Mutations in a nanobody designed against the phosphocarrier protein HPr

The target was the phosphocarrier protein HPr from Clostridia: MTETINVANIDKVHKNPIAELVQTACQFESHIDISSEGKNINAKSLMGIMAFGLRDGMSVTISAEGNDADKAVETIKKFLIGE

The starting binder was this nanobody, numbered sequentially along its chain: QVQLVESGGGLVQAGGSLRLSCAASGFTYSDYAMRWYRQAPGKEREWVAAILSGIPLTYYADSVKGRFTISRDNAKNTVYLQMNSLKPEDTAVYYCNVLKIIDPYSDEDYWGQGTQVTVSA

In silico complex, binder last:
């Protein structure tokens, strides 16, 4: 399952977006990657997310593989677009 | 090889408490999360709580916040789930899970066999 989105309102909607993204990703059984401009990281890795450099306007591709992949991609998409 | 053994399940009346344990063996990775999931009859398995290694961060599903507490005893390599103010809707098989973060690109997870929790009205 794969979707591409533009990051929006990341700091406006989330108090601690890096920690909250990792927490959100860790709820899912599926493996979750996010990628942008040649960087690809595991969304469940705190160190990976810290190094990724999330910011508004960034084009990010979300991919997941596993039993709950559809729910995982949808949830991470909503997080990253500020919903 | 990672092995997970859950214990502490049983039958309890609504409003009561149970403490689940998950004894882990066979892993040496320093970057991991220990998670609890549950599956009620006829429902999909759902996440309940998580605790990360190396950083004392704990997370809970909204449905259990304030009632459940996850904790870890590193000396015993055991994670616990303290369940208070239990409700009939908490009835499920509870599964322990270890998620190993191998590097920023890869992970592995492992499941216990589950322990039954039944909350009677």
């Amino acid at each position: 399952m794969t979707e591409t989105i533009n990051v929006a309102n990341i700091d406006k909607v989330h108090k601690n977006p890096i920690a909250e993204l990792v927490q959100t990703a860790c709820q899912f059984e599926s493996h979750i990657d996010i990628s942008s401009e040649g960087k690809n990281i595991n969304a469940k890795s705190l160190m990976g997310i810290m190094a990724f450099g999330l910011r508004d306007g960034m084009s990010v591709t979300i991919s997941a593989e596993g039993n709950d992949a559809d729910k995982a991609v949808e949830t991470i998409k909503k997080f990253l677009i500020g919903e | 090889q990672v092995q997970l053994v859950e214990s502490g399940g049983g039958l309890v009346q609504a409003g009561g408490s149970l403490r689940l344990s998950c004894a882990a063996s066979g892993f040496t990775y320093s970057d991991y999360a220990m998670r609890w999931y549950r599956q009620a009859p006829g429902k999909e398995r759902e996440w309940v709580a998580a605790i990360l290694s190396g950083i004392p961060l704990t997370y809970y599903a909204d449905s259990v916040k304030g009632r459940f507490t996850i904790s870890r005893d590193n000396a015993k390599n055991t994670v616990y789930l303290q369940m208070n103010s239990l409700k009939p809707e908490d009835t499920a098989v509870y599964y322990c899970n270890v998620l190993k973060i191998i590097d920023p690109y890869s992970d592995e997870d492992y499941w216990g066999q589950g322990t039954q929790v039944t909350v009677s009205a």

All structures and binding effects described here were computed and would need experimental confirmation.

The first design changed L to N at position 57, in the binder's CDR2 loop, and D to S at position 109, in CDR3. Neither original residue had steady contact with the target. Swapped into the starting binder, the pair greatly boosted predicted binding, and this became the working design. The new residues made no steady contact either, but binder L52 now packed against target V22 and C26, and binder I55 against target A19. The benefit may have come from a resettling of CDR2, though neither mutation could be credited alone.

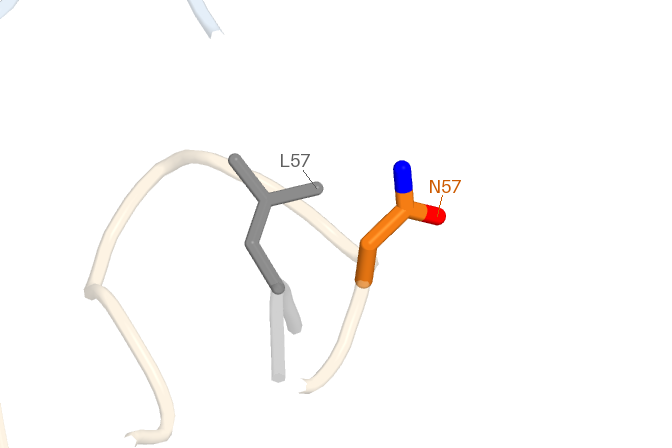
L to N at position 57, with no target residue near enough to draw; close-ups show old side chains in gray, new ones in orange and target residues in blue. Here and below, any dashes link polar atoms that lie close in one sampled model; the discussion ignores those that don't recur across predictions.

The second design changed D to T at position 107, where the CDR3 aspartate had hydrogen-bonded to target H31 and N42. Predicted binding was greatly weakened relative to the working design. No reliable bound arrangement emerged, perhaps because threonine lacked the reach and charge of the carboxylate.

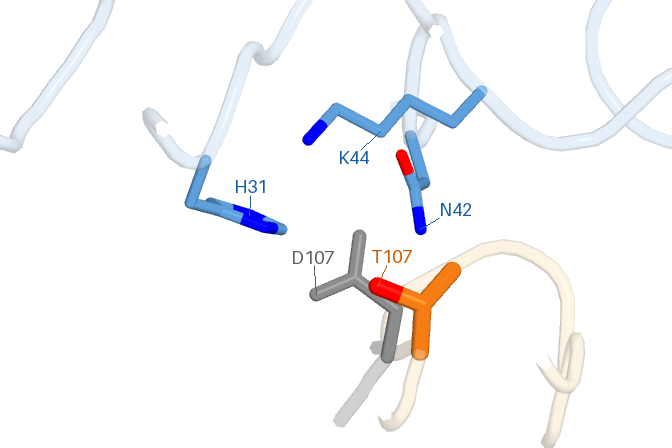
D to T at position 107, with target H31, N42 and K44.

The third design combined Y to F at position 105 with S to E at position 106, both in CDR3. The tyrosine had rested against target N40 and I41, while the serine had only grazed target H31 and N42. The pair was a predicted loser by a wide margin. Phenylalanine kept N40 but lost I41, glutamate remained marginal, and binder L52 and I55 lost contact with target V22. The missing hydroxyl, the added charge or both could have been responsible.

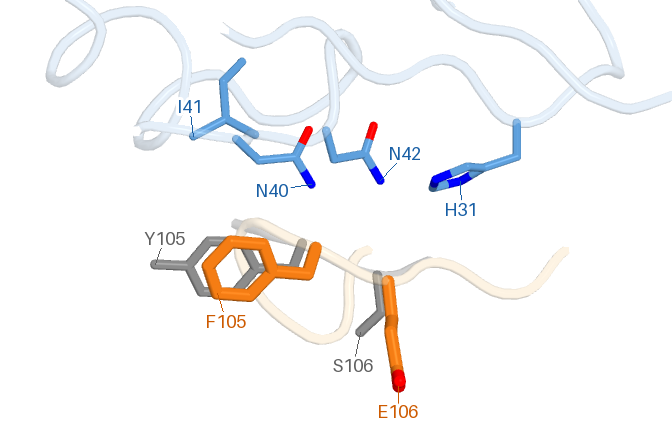
Y to F at position 105 and S to E at position 106, with target H31, N40, I41 and N42.

Next, Y to N at position 105 replaced the ring lying against target N40 and I41 with a small amide. Applied to the working design, it yielded a much looser binder in the prediction. Asparagine hydrogen-bonded to N40 and made a backbone hydrogen bond with target H31, but the I41 packing vanished, as did the contact between binder I55 and target A19. New hydrogen bonds apparently could not replace the ring's broad surface.

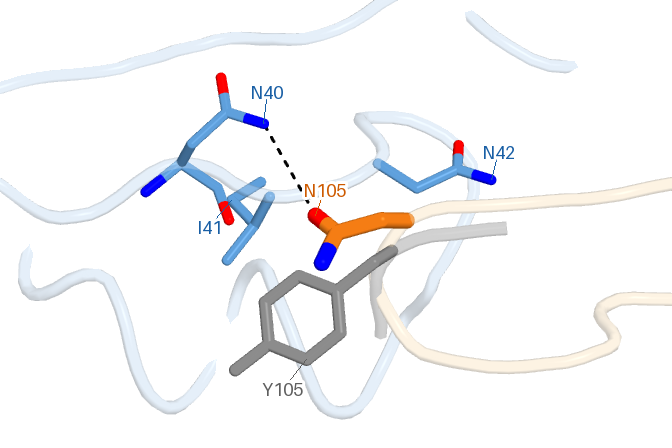
Y to N at position 105, with target N40, I41 and N42.

Y to T at position 105 offered the same patch, target N40 and I41, a short, branched side chain with a hydroxyl. Swapped into the working design, it impaired predicted binding. Threonine only brushed target H31, D33, N40 and N42, and was probably too short to pack as tyrosine had.

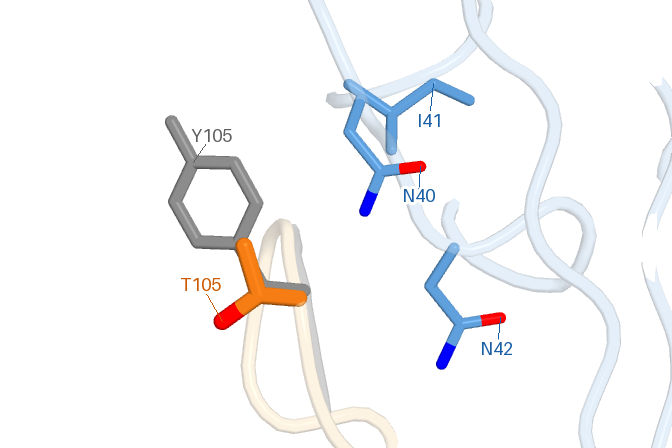
Y to T at position 105, with target N40, I41 and N42.

Y to P at position 105 exchanged the aromatic contact with target N40 and I41 for a ring that closes onto the backbone. Computed binding was far weaker, and the binder could not be placed with confidence. Besides removing the packing, proline may have distorted the loop where neighboring binder P104 had paired with the backbone of target N42.

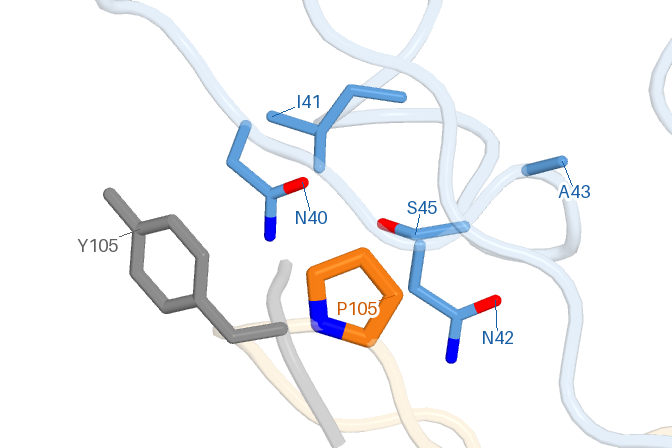
Y to P at position 105, laid onto the earlier design's pose, with target N40, I41, N42, A43 and S45.

The following design changed S to V at position 106, where serine had lightly touched target H31 and N42. The prediction made this a heavy loser. Valine skimmed only N42, and binder L52 lost its packing against target Q23. Serine's faint contacts did not explain so large an effect, although extra bulk might have altered the loop's shape.

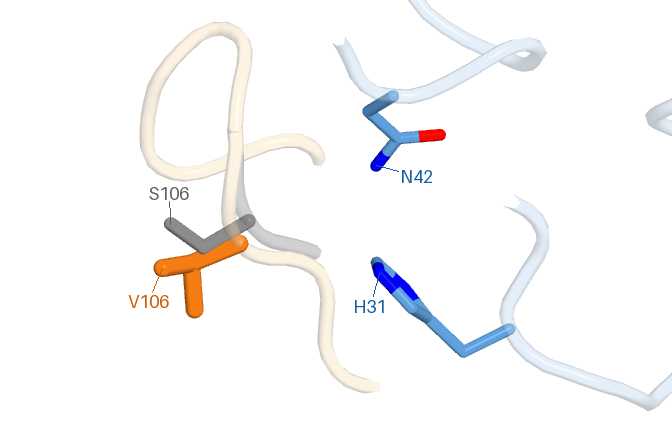
S to V at position 106, with target H31 and N42.

L to Q at position 99 altered a CDR3 residue that had lain against target K44. It yielded a binder expected to hold the target far more loosely, with no dependable bound structure. Lysine has a hydrocarbon stem beneath its charged tip, and leucine probably suited that surface better than a polar amide did.

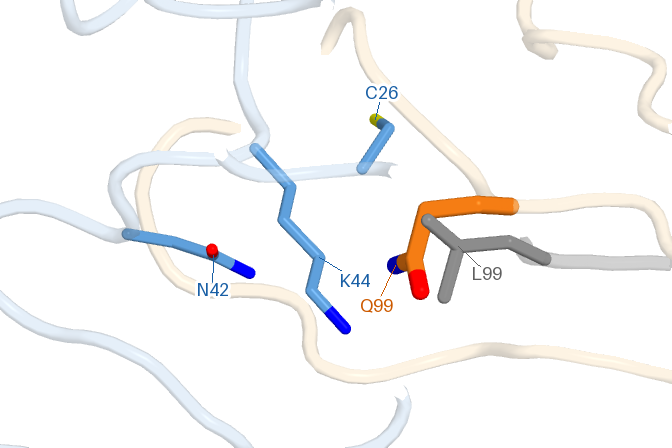
L to Q at position 99, with target C26, N42 and K44.

In CDR2, I to L at position 55 moved the branch point of a side chain that had touched target A19, V22 and L46. The swap left predicted binding about the same, and isoleucine was retained. Leucine made no steady target contact, so the contacts did not account for the tolerance.

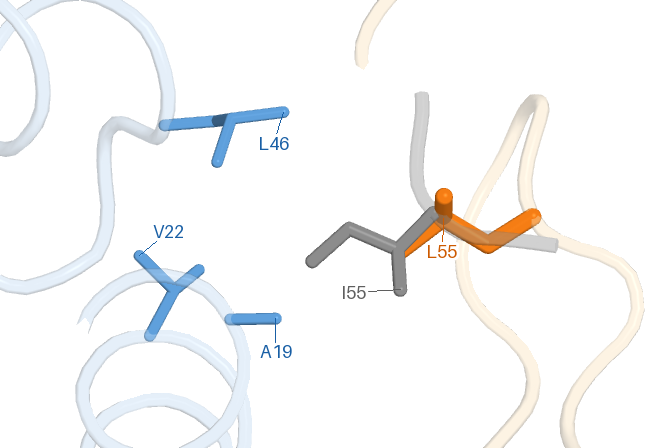
I to L at position 55, with target A19, V22 and L46.

Another design paired R to L at position 35, in CDR1, with L to S at position 52, in CDR2. The arginine had hydrogen-bonded to the backbone of target C26 and F28 while sitting near the like charge of target K44. The leucine had covered target V22, Q23 and C26. Predicted binding fell far below that of the working design, and no confident complex formed. Any relief of charge repulsion was presumably outweighed by lost hydrogen bonding, lost packing or both.

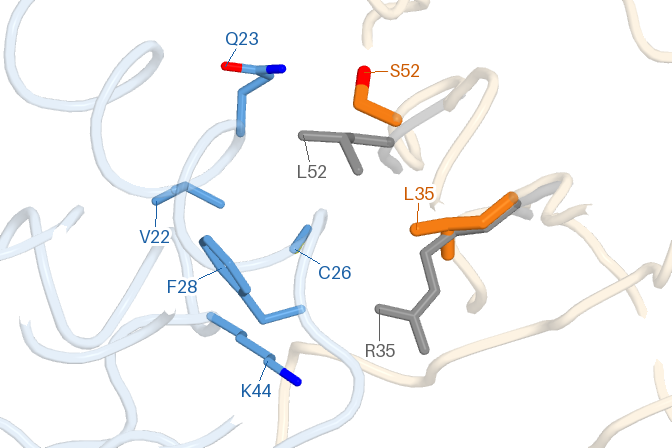
R to L at position 35 and L to S at position 52, laid onto the earlier design's pose, with target V22, Q23, C26, F28 and K44.

I to P at position 101 was then combined with Y to F at position 105. These CDR3 residues had packed against target K44 and S45, and target N40 and I41, respectively. The combination lost heavily in the prediction and left the binder's placement uncertain. Proline might have strained the loop, but its effect could not be separated from removal of the tyrosine hydroxyl.

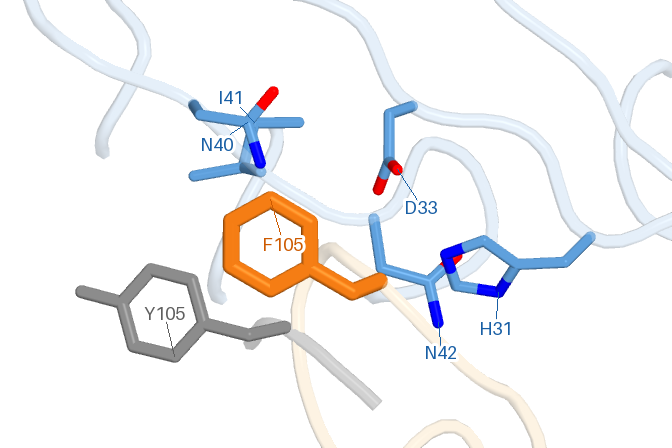
Y to F at position 105, laid onto the earlier design's pose, with target H31, D33, N40, I41 and N42.

D to Y at position 107 put a large aromatic residue where aspartate had hydrogen-bonded to target H31 and N42. Applied to this binder, it yielded far looser modelled binding and no trustworthy bound structure. Together with the threonine result, this suggested that the site favored a compact carboxylate, for which a hydroxyl was no substitute.

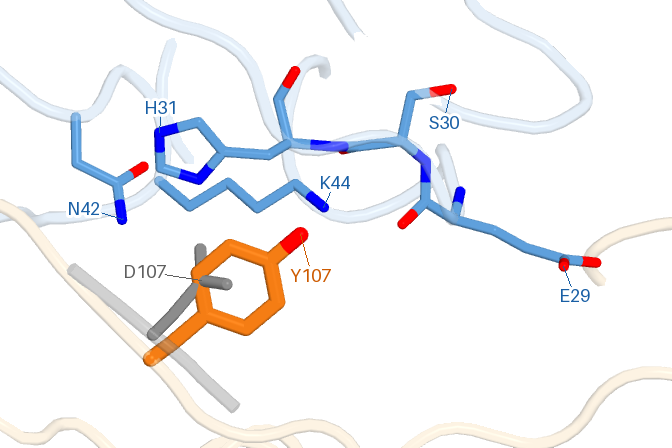
D to Y at position 107, laid onto the earlier design's pose, with target E29, S30, H31, N42 and K44.

S to K at position 106 introduced a long, positive side chain where serine had just reached target H31 and N42. Swapped into the working design, it impaired predicted binding. Lysine touched the same residues just as faintly, leaving the cause unclear. Every replacement tried here was larger than serine, so the loop may have preferred a small residue.

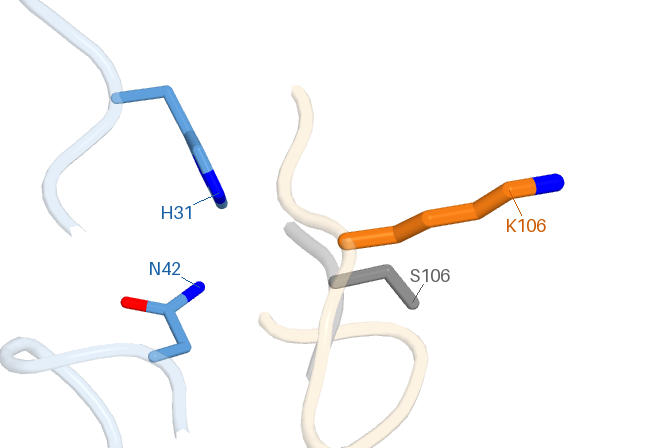
S to K at position 106, with target H31 and N42.

The next design changed G to P at position 54, in CDR2, and D to H at position 103, in CDR3. The glycine had made glancing contact with target L46, and the aspartate with target S45. Computed binding was severely weakened, and the binder found no well-defined position. Either a stiffened CDR2 or the loss of a CDR3 charge could have disturbed the fit.

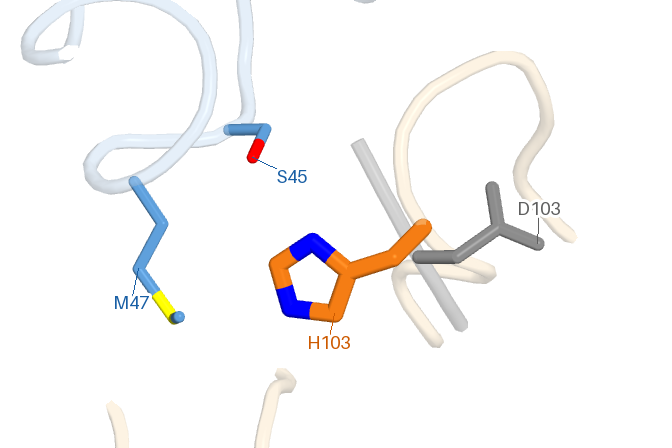
D to H at position 103, with target S45 and M47.

T to A at position 58 trimmed a CDR2 residue that had no lasting contact with the target. It was a predicted winner and was carried into the working design. Alanine made no steady contact itself, but binder I55 gained packing against target Q23, and binder N57 gained a backbone hydrogen bond to the same residue. The smaller side chain probably let the loop settle against the target helix.

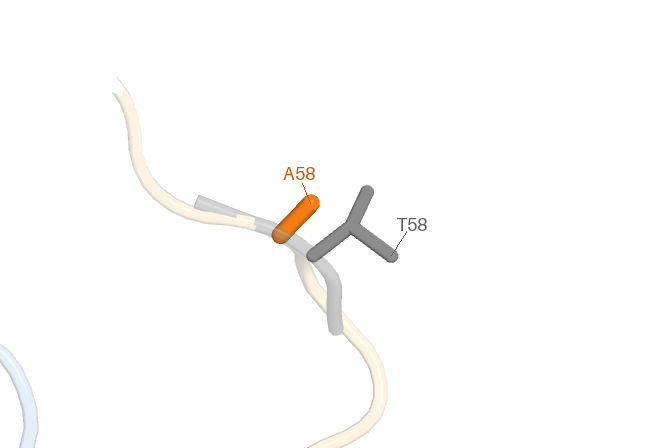
T to A at position 58, with no target residue near enough to draw.

I to L at position 101 reshaped the CDR3 side chain resting on target K44 and S45. It yielded a binder predicted to be roughly equivalent to the working design, and was not kept. Leucine held on to K44 but not S45, suggesting that nonpolar contact with the lysine mattered more.

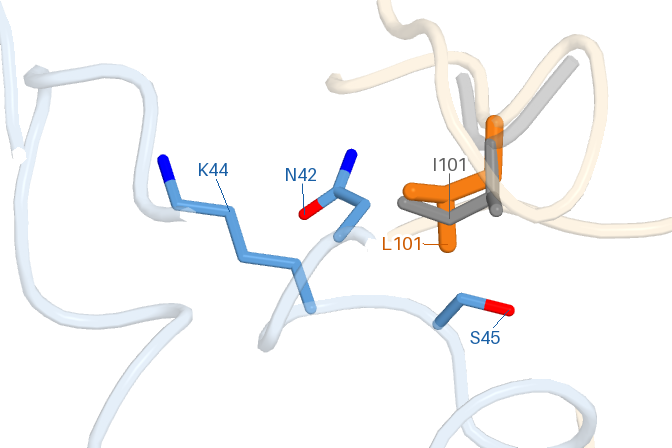
I to L at position 101, with target N42, K44 and S45.

R to F at position 35 was tried together with I to Y at position 55. The arginine had bonded to the backbone of target C26 and F28, and the isoleucine had lain along target A19, V22 and Q23. Predicted binding dropped sharply, with no reliable complex. Phenylalanine could not donate arginine's hydrogen bonds and tyrosine may have crowded the helix, but neither effect was isolated.

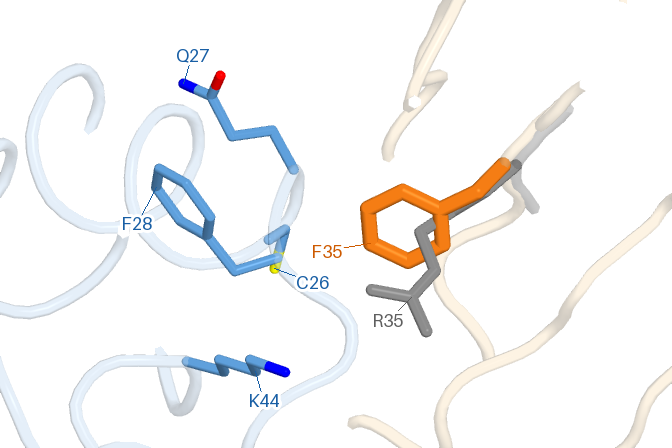
R to F at position 35, laid onto the earlier design's pose, with target C26, Q27, F28 and K44.

G to L at position 54 added a nonpolar side chain where the CDR2 glycine had scarcely reached target L46. Predicted binding improved relative to the working design, and the mutation was kept. The new leucine packed against L46, probably burying hydrophobic surface that glycine had left exposed.

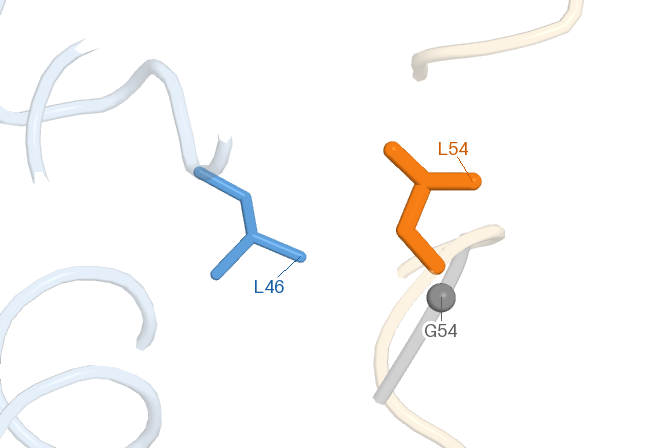
G to L at position 54, with target L46.

That design was the best overall, with a confidently modelled interface and far better predicted binding than the start. It carried G to L at position 54, L to N at position 57, T to A at position 58 and D to S at position 109.

Its sequence was: QVQLVESGGGLVQAGGSLRLSCAASGFTYSDYAMRWYRQAPGKEREWVAAILSLIPNAYYADSVKGRFTISRDNAKNTVYLQMNSLKPEDTAVYYCNVLKIIDPYSDESYWGQGTQVTVSA

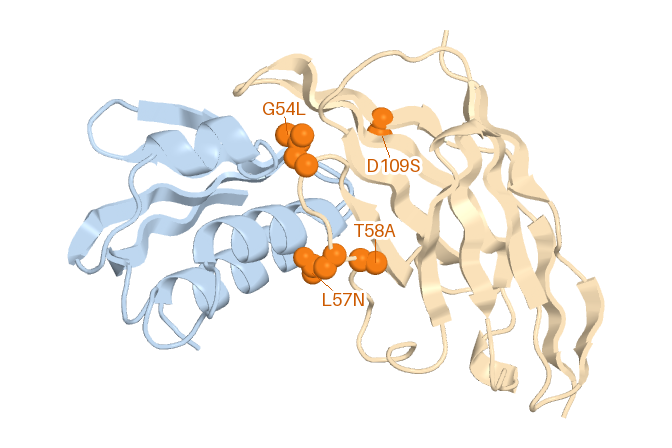
The whole final complex, with the target in pale blue, the binder in pale orange and side chains that differ from the start as orange spheres.

Around the target's N40 to S45 segment, the predictions favored leaving the contacting part of CDR3 as it was. That meant aliphatic binder residues at positions 99 and 101 against target K44, P104 pairing with the backbone of target N42, tyrosine at 105 against target I41, a small serine at 106, and aspartate at 107 bonding to target N42. Binder R35 supplied hydrogen bonds to the target backbone at C26 and F28, although it was only ever replaced alongside another residue. The unmutated framework added binder Y37 and W47 at target Q27, binder Y37 and W111 against target E29, and a salt bridge from binder R45 to that glutamate.

Along the target's helical surface, from A19 to C26 and at L46, the predictions favored aliphatic CDR2 side chains at positions 52, 54 and 55, with binder N57 and Y59 bonding to target Q23 and a small alanine at 58 apparently helping indirectly. They disfavored removing the aromatic ring at 105, enlarging 106, replacing the carboxylate at 107 and making 99 polar. Designs that introduced a loop proline or gave up R35 also fared poorly in the predictions, though most of that evidence came from paired mutations.